A phenylalanine on a loop of MabA, a bacterial 3-oxoacyl-[acyl-carrier-protein] reductase, is the most distinctive residue of the site considered here. A 124-residue nanobody surrounds its ring with side chains from the framework and all three CDRs. Every structure and binding effect described here is computed, not measured.

Target sequence: MSAGPRLDGRRVLVTGAGQGIGRGIALACAQAGAEVLVNDLRAERCEEVAGEIRSAGGTAASAPFDVTDYDAVTAALAAHAPPDVLVNNAGNAGAEGFATRARFAETEPADWEAFLRVNLYGVLHCTRAVLPAMVSNKWGRVLTVVSDAGRAGDPGGAVYGAAKAGAAGLTRSLALENGRYNITANNISLGTMRTPLTEPLWAEQADSPQAKAILQNYAIRRPGVPDDVTNLVLLLASDQGSWITGQTICVNGGFSFAL

Starting nanobody: QVQLQESGGGLVQAGGSLKLSCTASGLTDNTIDLGWFRQIARKKREFVASILVETGITNYLDSVKGRFIISRDDAKNTLYLQMNSLKPEDTAVYYCAALVSLSDYSPSDSITYWGQGTQVTVSS

Modelled complex:
Amino acid sequence: MSAGPRLDGRRVLVTGAGQGIGRGIALACAQAGAEVLVNDLRAERCEEVAGEIRSAGGTAASAPFDVTDYDAVTAALAAHAPPDVLVNNAGNAGAEGFATRARFAETEPADWEAFLRVNLYGVLHCTRAVLPAMVSNKWGRVLTVVSDAGRAGDPGGAVYGAAKAGAAGLTRSLALENGRYNITANNISLGTMRTPLTEPLWAEQADSPQAKAILQNYAIRRPGVPDDVTNLVLLLASDQGSWITGQTICVNGGFSFAL
Amino acid sequence: QVQLQESGGGLVQAGGSLKLSCTASGLTDNTIDLGWFRQIARKKREFVASILVETGITNYLDSVKGRFIISRDDAKNTLYLQMNSLKPEDTAVYYCAALVSLSDYSPSDSITYWGQGTQVTVSS
Repeated sequence: MSAGPRLDGRRVLVTGAGQGIGRGIALACAQAGAEVLVNDLRAERCEEVAGEIRSAGGTAASAPFDVTDYDAVTAALAAHAPPDVLVNNAGNAGAEGFATRARFAETEPADWEAFLRVNLYGVLHCTRAVLPAMVSNKWGRVLTVVSDAGRAGDPGGAVYGAAKAGAAGLTRSLALENGRYNITANNISLGTMRTPLTEPLWAEQADSPQAKAILQNYAIRRPGVPDDVTNLVLLLASDQGSWITGQTICVNGGFSFAL
Repeated sequence: QVQLQESGGGLVQAGGSLKLSCTASGLTDNTIDLGWFRQIARKKREFVASILVETGITNYLDSVKGRFIISRDDAKNTLYLQMNSLKPEDTAVYYCAALVSLSDYSPSDSITYWGQGTQVTVSS
């Protein structure tokens, strides 16, 4: 007997689902019975994950689009039945490099756009595109993956943190506006995550001073993995999540506390 | 595993030019930035130049702007630093560096990989 919440009859859009946490969320939703729209910027990643879901007996379709391009978002979604569940997972923590890891006072406005476009406007675009159908149908779930960098602060990551905090703020307003339509909106705030892409690096760096310094800030002293996140996603996306809205729930190994 | 190896250092007269190369292996999709740092004896390593992997945007230390040019050859996995109009104060060990993210959600959770360094000496 399956132990988790079910998504039978639900259509789930996961942005940034071609790899990492987004792939894990897409797989878990399909295993729970959802039809999954797999989004990524790169079409080949979408097809790979959608094919993986279908090979396992699930239902999925590839939906490649750039979340920063509202016209592309609306065009791509018009090719499919409207989602019941949106998981905003697409993000860009990596636009800052050696030069842009400087303190905020040493940044320039042109440096900020890469973070704002994906992490904030991408959430605005996708949420705006799916929300009208949820309102019409009187049912919906909007889940937004955010970061402890936006909640607790992260030196050198100020603009990324601002974007993620802004996305978190949108969730609270949507919860208040749309609760009457049986729509919930919640944030999932992540700490450091180990994915298949980063797994060799974590194994390679297990004894390094840099990895140890990262992990000493965690009560549970390991990086998170996709499975640490997916059960919460399933709960919040399901009918069992109907009384949870407007919240930020941290999946962060105790890195910080929501008080 | 990311590995970096510099070459092209040496002795050059003030006003001269030198081109450094860095061959890289093991670069992954979570590589954020590639760059050059230098270390003058008994001082901390200082940033010289970088090129963002995704966008190609370049950044330079103010004192080298207009004299140094960073570039990449993706087909050869090679990073270059063209150093023109060299000055004695440019004398240092030059290091190739790769900034690699350990996390999609915490930008400060990254590791820098370093090469072994190559000596550049600029004589008067």

Numbering runs sequentially along each chain, not by an antibody scheme. The phenylalanine is target Phe98, and nanobody Asp33, Phe37, Phe47, Ser50, Ala97, Leu99 and Thr112 gather around it. Each mutant is built on the current lead, initially the starting nanobody.

Applied to this binder, Pro107 to Thr together with Tyr113 to Ile is predicted to be detrimental to binding. In the current lead, Pro107 rests against target Tyr160 and makes a backbone hydrogen bond to target Arg101, while Tyr113 meets target Leu201 and hydrogen-bonds to target Glu204. The mutant cannot be placed reliably on MabA. Losing the proline's rigidity or the tyrosine's contacts could be responsible, and both mutations are dropped.

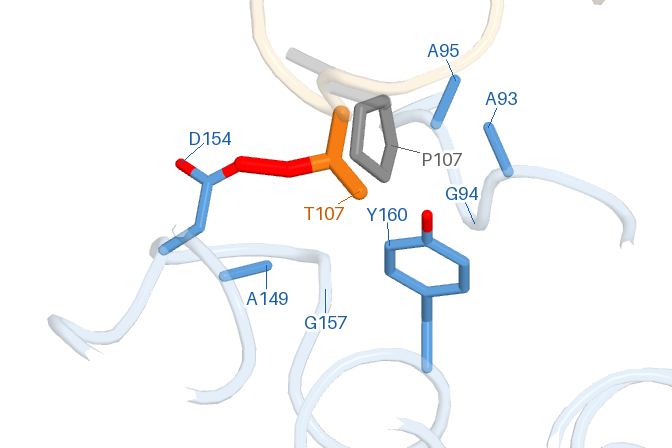
Pro107 to Thr, with the old side chain in gray, the new one in orange, and target residues including Ala93, Gly157 and Tyr160 in blue. Each close-up shows one of several predicted models, with close polar atoms joined by dashes; the discussion ignores those that don't recur across predictions.

For the Asp33 to Ser mutant, predicted affinity falls. Asp33 lies against target Gly97 and Phe98 and hydrogen-bonds to the latter's backbone. Serine is shorter and uncharged, so it may fail to hold that bond, although no dependable model of the complex emerges to show this. The aspartate stays.

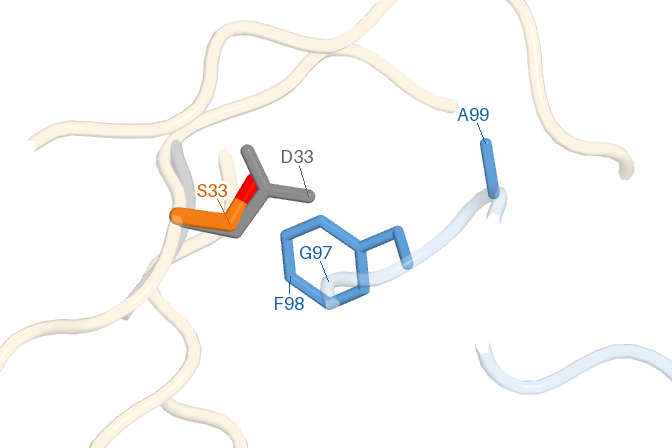
Asp33 to Ser, laid onto the earlier design's pose beside target Gly97, Phe98 and Ala99.

Swap in Gly35 to Gln and Ser50 to Gly, and the nanobody is expected to end up a far weaker binder. Both positions border target Phe98, Ser50 closely and Gly35 only marginally. The mutant's binding geometry is uncertain, but glutamine could crowd the ring while the new glycine removes some of its support. Neither is kept.

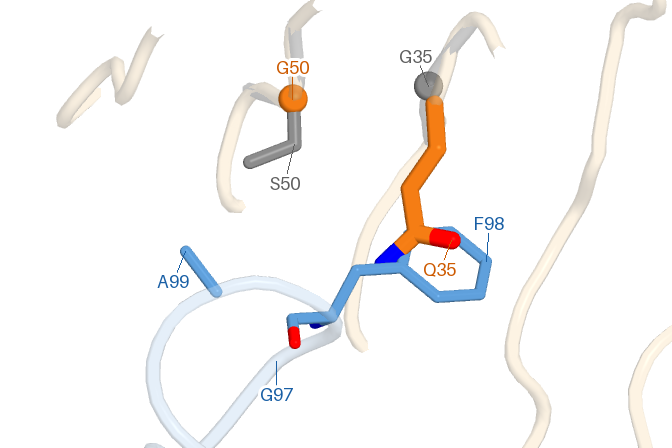
Gly35 to Gln and Ser50 to Gly, laid onto the earlier design's pose near target Gly97, Phe98 and Ala99.

Relative to the current lead, Ser108 to Thr is predicted to bind about the same. Ser108 hydrogen-bonds to target Asp154 through both side chain and backbone. Threonine keeps the side-chain bond and leans on target Asp154 and Gly156, but loses the backbone bond. Nearby, nanobody Ser103 gains a hydrogen bond to target Thr192, and nanobody Tyr105 loses one to target Tyr160. The changes appear to cancel, and serine is retained.

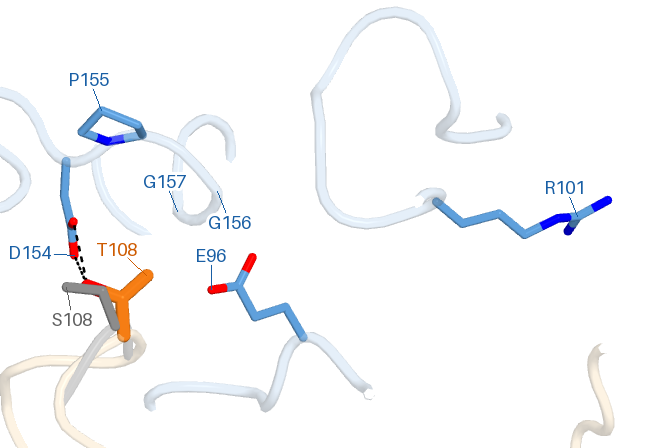
Ser108 to Thr, near target Arg101, Asp154 and Gly156.

Next, Ile32 to Thr weakens the computed affinity. Ile32 sits against target Gly94, where the absence of a side chain exposes the loop's backbone. A smaller, more polar threonine may cover that surface less well, but the mutant gives no trustworthy structure to inspect. It is set aside.

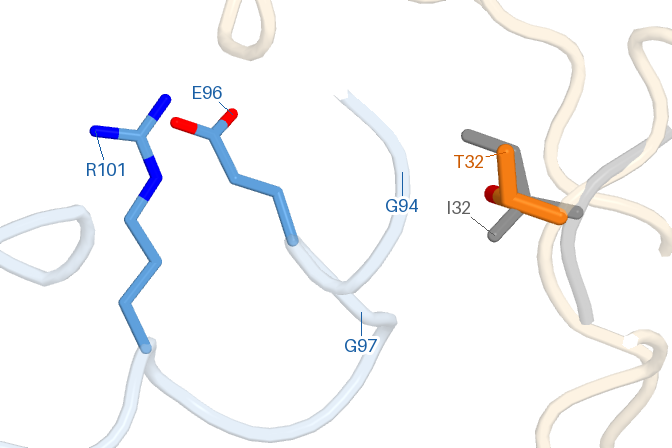
Ile32 to Thr, near target Gly94, Glu96, Gly97 and Arg101.

Applied to the current lead, Ser106 to Lys is predicted to be beneficial for binding. The serine only grazes target Asp154, Gly191 and Thr192. Lysine is long enough to lie along target Gly191 and Phe255, and its positive tip forms a salt bridge with target Asp154. Nanobody Ser103 and Asp109 also gain contacts with target Thr192. Filling unused space beside a complementary charge is a plausible explanation, and this mutant becomes the current lead.

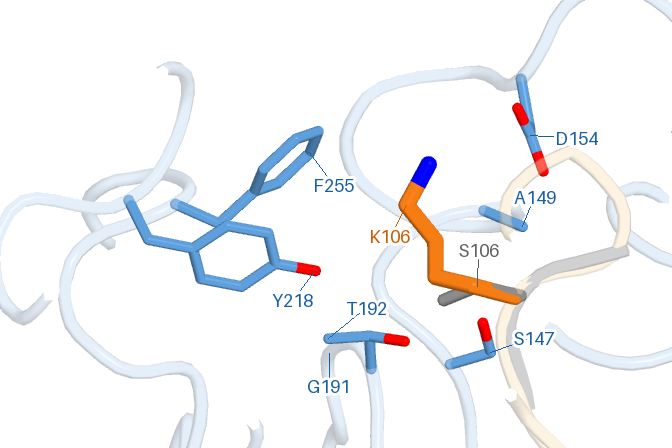
Ser106 to Lys, among target Asp154, Gly191, Thr192 and Phe255.

For the mutant combining Leu34 to Ile with Leu102 to Phe, modelled affinity rises. Position 34 hardly reaches target Phe98 with either side chain. Leu102 contacts target Leu201 and Trp202, whereas the larger phenylalanine reaches target Gln210 and Ile214, and its backbone hydrogen bond shifts from target Trp202 to Thr192. Elsewhere, nanobody Lys44 and Glu54 gain salt bridges to target Glu106 and Arg45, respectively, while some packing is lost. The aromatic ring may suit this helical surface, but its contribution cannot be separated from that of Ile34. Both mutations are carried forward.

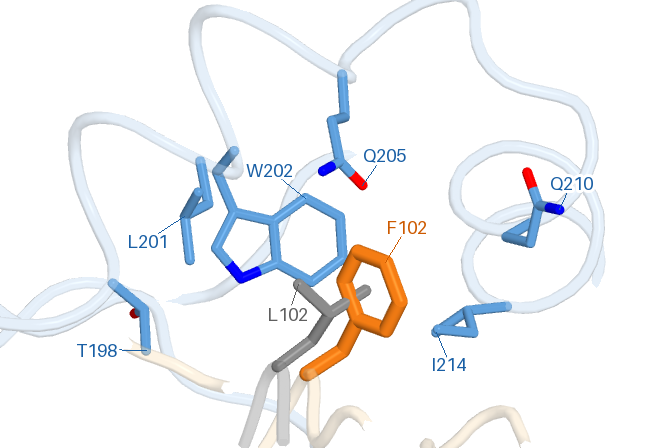
Leu102 to Phe, among target Leu201, Trp202, Gln210 and Ile214.

Change Tyr113 to Phe, and the nanobody is expected to bind much like the current lead. Tyr113 now rests on target Gln210, while phenylalanine finds no lasting contact. Nanobody Val100 gains contact with target Leu201, and nanobody Phe102 loses its bond to target Thr192. The tyrosine hydroxyl seems to contribute little in this setting, but the mutation offers no gain and is not adopted.

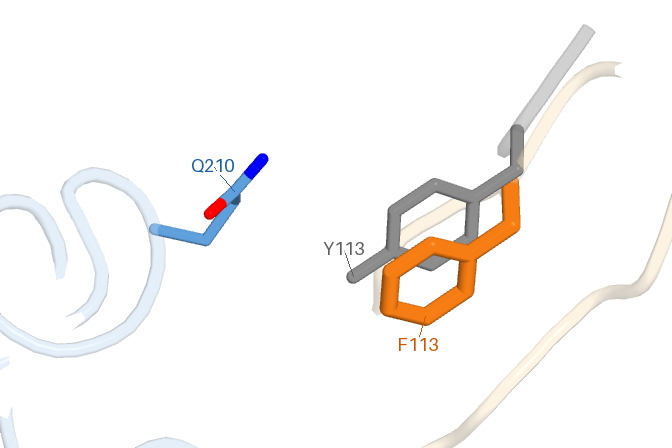
Tyr113 to Phe, beside target Gln210.

Relative to the current lead, Tyr105 to Phe is predicted to bind worse. Either ring fits among target Ile21, Val145, Leu190 and Met193, with backbone hydrogen bonds to target Ser147 and Tyr160. Only tyrosine can also hydrogen-bond to target Asn89. A hydroxyl may therefore suit this largely hydrophobic pocket, although contacts shift elsewhere too, including loss of the bond from nanobody Phe102 to target Thr192. Tyrosine stays.

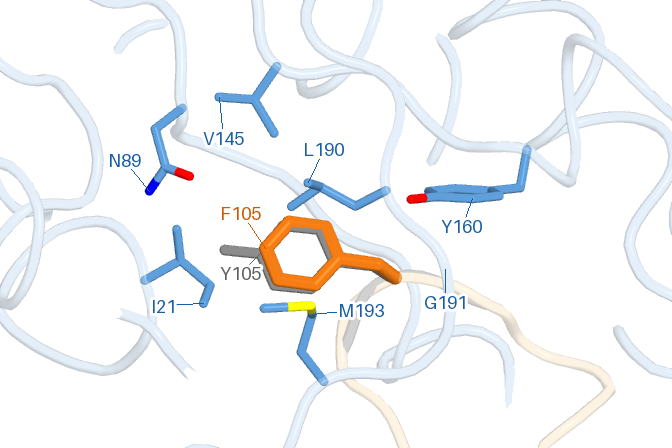
Tyr105 to Phe, among target Ile21, Asn89, Val145, Leu190 and Met193.

Back in CDR1, Ile32 to Arg weakens predicted affinity. Ile32 by now only skims the target loop around Gly94, and arginine makes firmer contact with that glycine. Other contacts also appear, but nanobody Lys44, Ser50 and Leu52 lose their respective partners, target Glu106, Phe98 and Glu96. A positive charge near target Arg101 may be unwelcome. Together with the threonine result, this suggests a preference for a nonpolar side chain, and isoleucine remains.

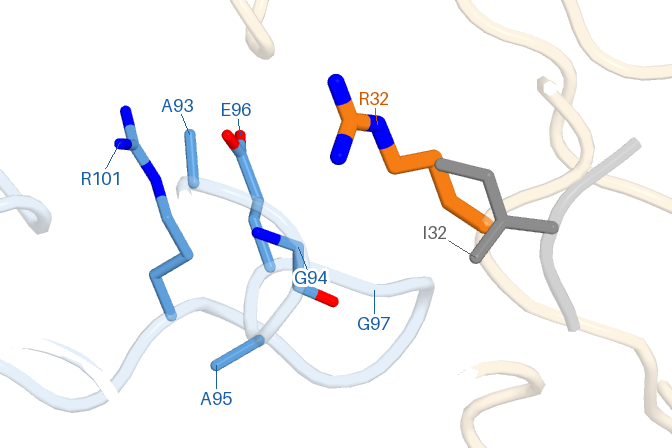
Ile32 to Arg, near target Gly94, Glu96 and Arg101.

Applied together, Asp29 to Glu and Phe102 to Leu are predicted to be detrimental to binding. Asp29 has only slight contact with target Leu197, whereas the longer glutamate forms salt bridges with target Arg42 and Arg45. Leu102 returns to target Leu201 and Trp202, giving up the phenylalanine's contacts with target Thr192, Gln210 and Ile214. The salt bridge from nanobody Lys44 disappears as well. New ion pairs thus do not guarantee a gain, though either mutation could be at fault. Both are discarded.

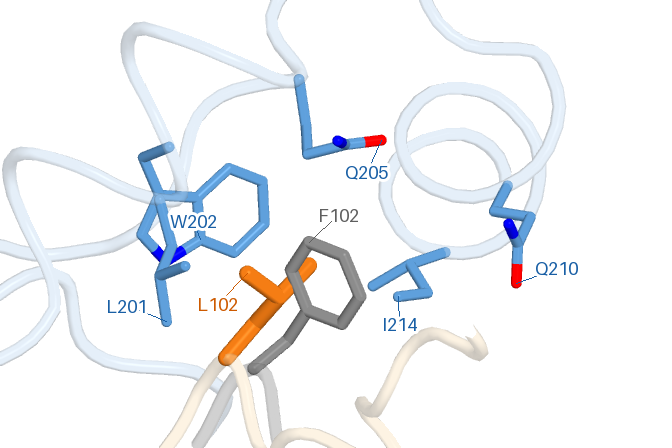
Phe102 to Leu, among target Leu201, Trp202, Gln210 and Ile214.

For the Asp109 to Asn mutant, computed affinity falls. Both side chains touch target Ile214, and asparagine even adds a hydrogen bond to target Thr192, so the local contacts do not explain the result. The cost may lie in the missing charge or in losses elsewhere, since nanobody Phe102 no longer bonds to target Thr192 and nanobody Lys44 parts from target Glu106. Aspartate is kept.

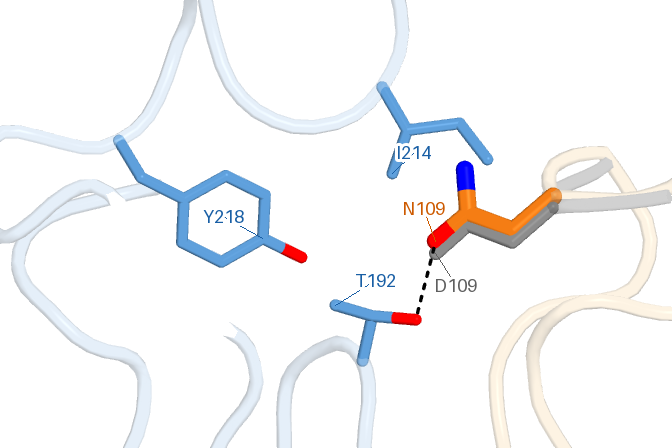
Asp109 to Asn, near target Thr192, Ile214 and Tyr218.

Swap in Ser110 to Tyr, and the nanobody is predicted to end up a stronger binder. Serine offers a hydrogen bond to target Arg101. Tyrosine bonds to the same arginine through the backbone and spreads its ring over target Ala93, Gly94 and Arg101. Nanobody Asn30, Ile32 and Val100 also gain contacts. The broader packing apparently outweighs the losses, which include the salt bridge from nanobody Lys106 to target Asp154. This mutant becomes the current lead.

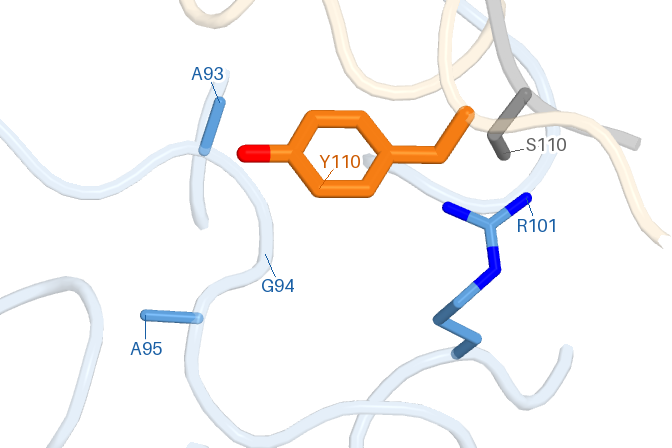
Ser110 to Tyr, beside target Ala93, Gly94, Ala95 and Arg101.

Relative to the current lead, Ser101 to Pro with Tyr105 to Phe is expected to bind worse. Position 101 stays at the fringe of target Thr198 and Leu201, and position 105 keeps its pocket contacts. The current lead no longer shows the bond to target Asn89, so that bond cannot account for both results with Phe105. Nanobody Ser103 does lose its hydrogen bond to the backbone of target Met193, perhaps because proline constrains the loop, but the cause is unresolved. Neither mutation is retained.

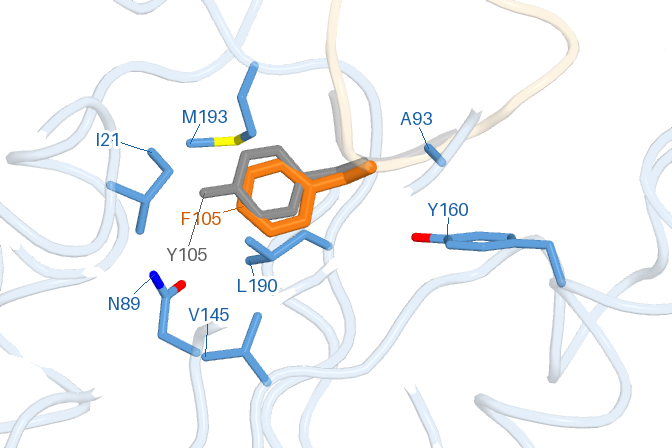
Tyr105 to Phe, with target Ile21, Asn89, Tyr160, Leu190 and Met193.

The pairing of Phe102 to Val with Ser108 to Glu greatly weakens predicted affinity. Phe102 now spans target Leu201, Trp202, Gln210 and Ile214, while Ser108 hydrogen-bonds to target Asp154. No reliable arrangement of the mutant complex is found. Valine is probably too small to span that surface, and glutamate would bring a negative charge up to an aspartate. Either could do the damage, and both are rejected.

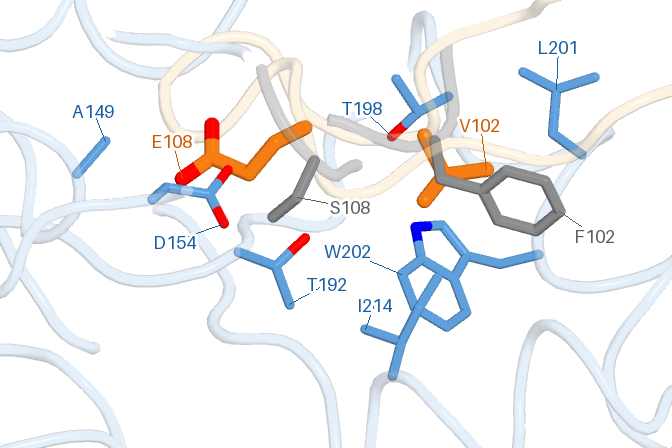
Phe102 to Val and Ser108 to Glu, with target Asp154, Leu201, Trp202 and Ile214.

Applied to the current lead, Asn30 to Phe with Ala97 to Ile is predicted to be highly detrimental to binding. Position 30 keeps contact with target Thr198 but trades target Leu201 for Leu197. Isoleucine touches target Phe98, as alanine does. Nanobody Lys106 regains its salt bridge, yet nanobody Tyr110 loses target Ala93 and Gly94, and nanobody Phe102 loses target Gln210. Added bulk at either mutated position may push these rings out of place. The current lead stands.

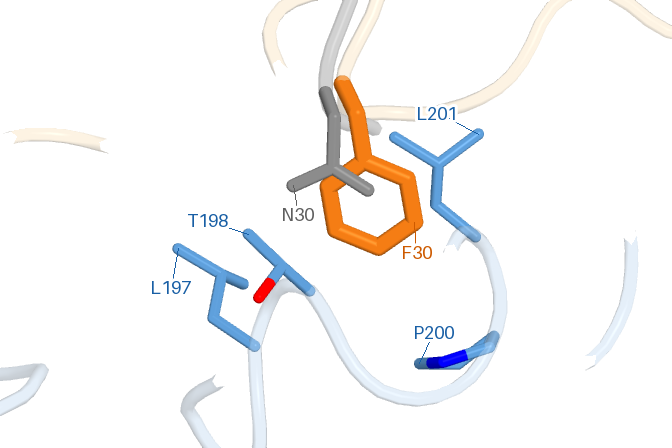
Asn30 to Phe, near target Leu197, Thr198, Pro200 and Leu201.

The best design overall carries Leu34 to Ile, Leu102 to Phe, Ser106 to Lys and Ser110 to Tyr, and it is predicted to bind far better than the starting nanobody, with a confidently modelled interface.

Final nanobody: QVQLQESGGGLVQAGGSLKLSCTASGLTDNTIDIGWFRQIARKKREFVASILVETGITNYLDSVKGRFIISRDDAKNTLYLQMNSLKPEDTAVYYCAALVSFSDYKPSDYITYWGQGTQVTVSS

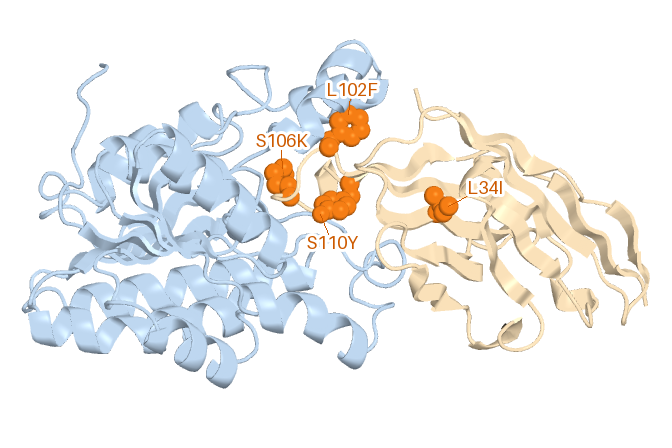
The whole final complex, with the target in pale blue, the nanobody in pale orange, and side chains that differ from the start as orange spheres.

The predictions favor a binder that cradles target Phe98 and fills the neighboring surfaces with CDR3. The cradle uses the nanobody's Phe37, Phe47 and Leu99 for packing and Asp33 for a hydrogen bond to the target backbone. Small residues at positions 35 and 97 appear safest, although larger ones are tested only alongside other mutations. At position 32, isoleucine fares better than threonine or arginine.

In CDR3, the clearest predicted gains come from larger side chains in place of serine: lysine at 106, reaching target Gly191 and Phe255 near Asp154, and tyrosine at 110, covering target Ala93, Gly94 and Arg101. The models also favor tyrosine at 105 in the hydrophobic pocket, a small hydroxyl side chain at 108 beside target Asp154, and aspartate over asparagine at 109. Phenylalanine at 102 appears to suit the helical surface around target Trp202 and Ile214, though that evidence comes only from paired mutations. With the same caution, the predictions argue against replacing nanobody Pro107, placing an acid next to target Asp154, or crowding target Phe98.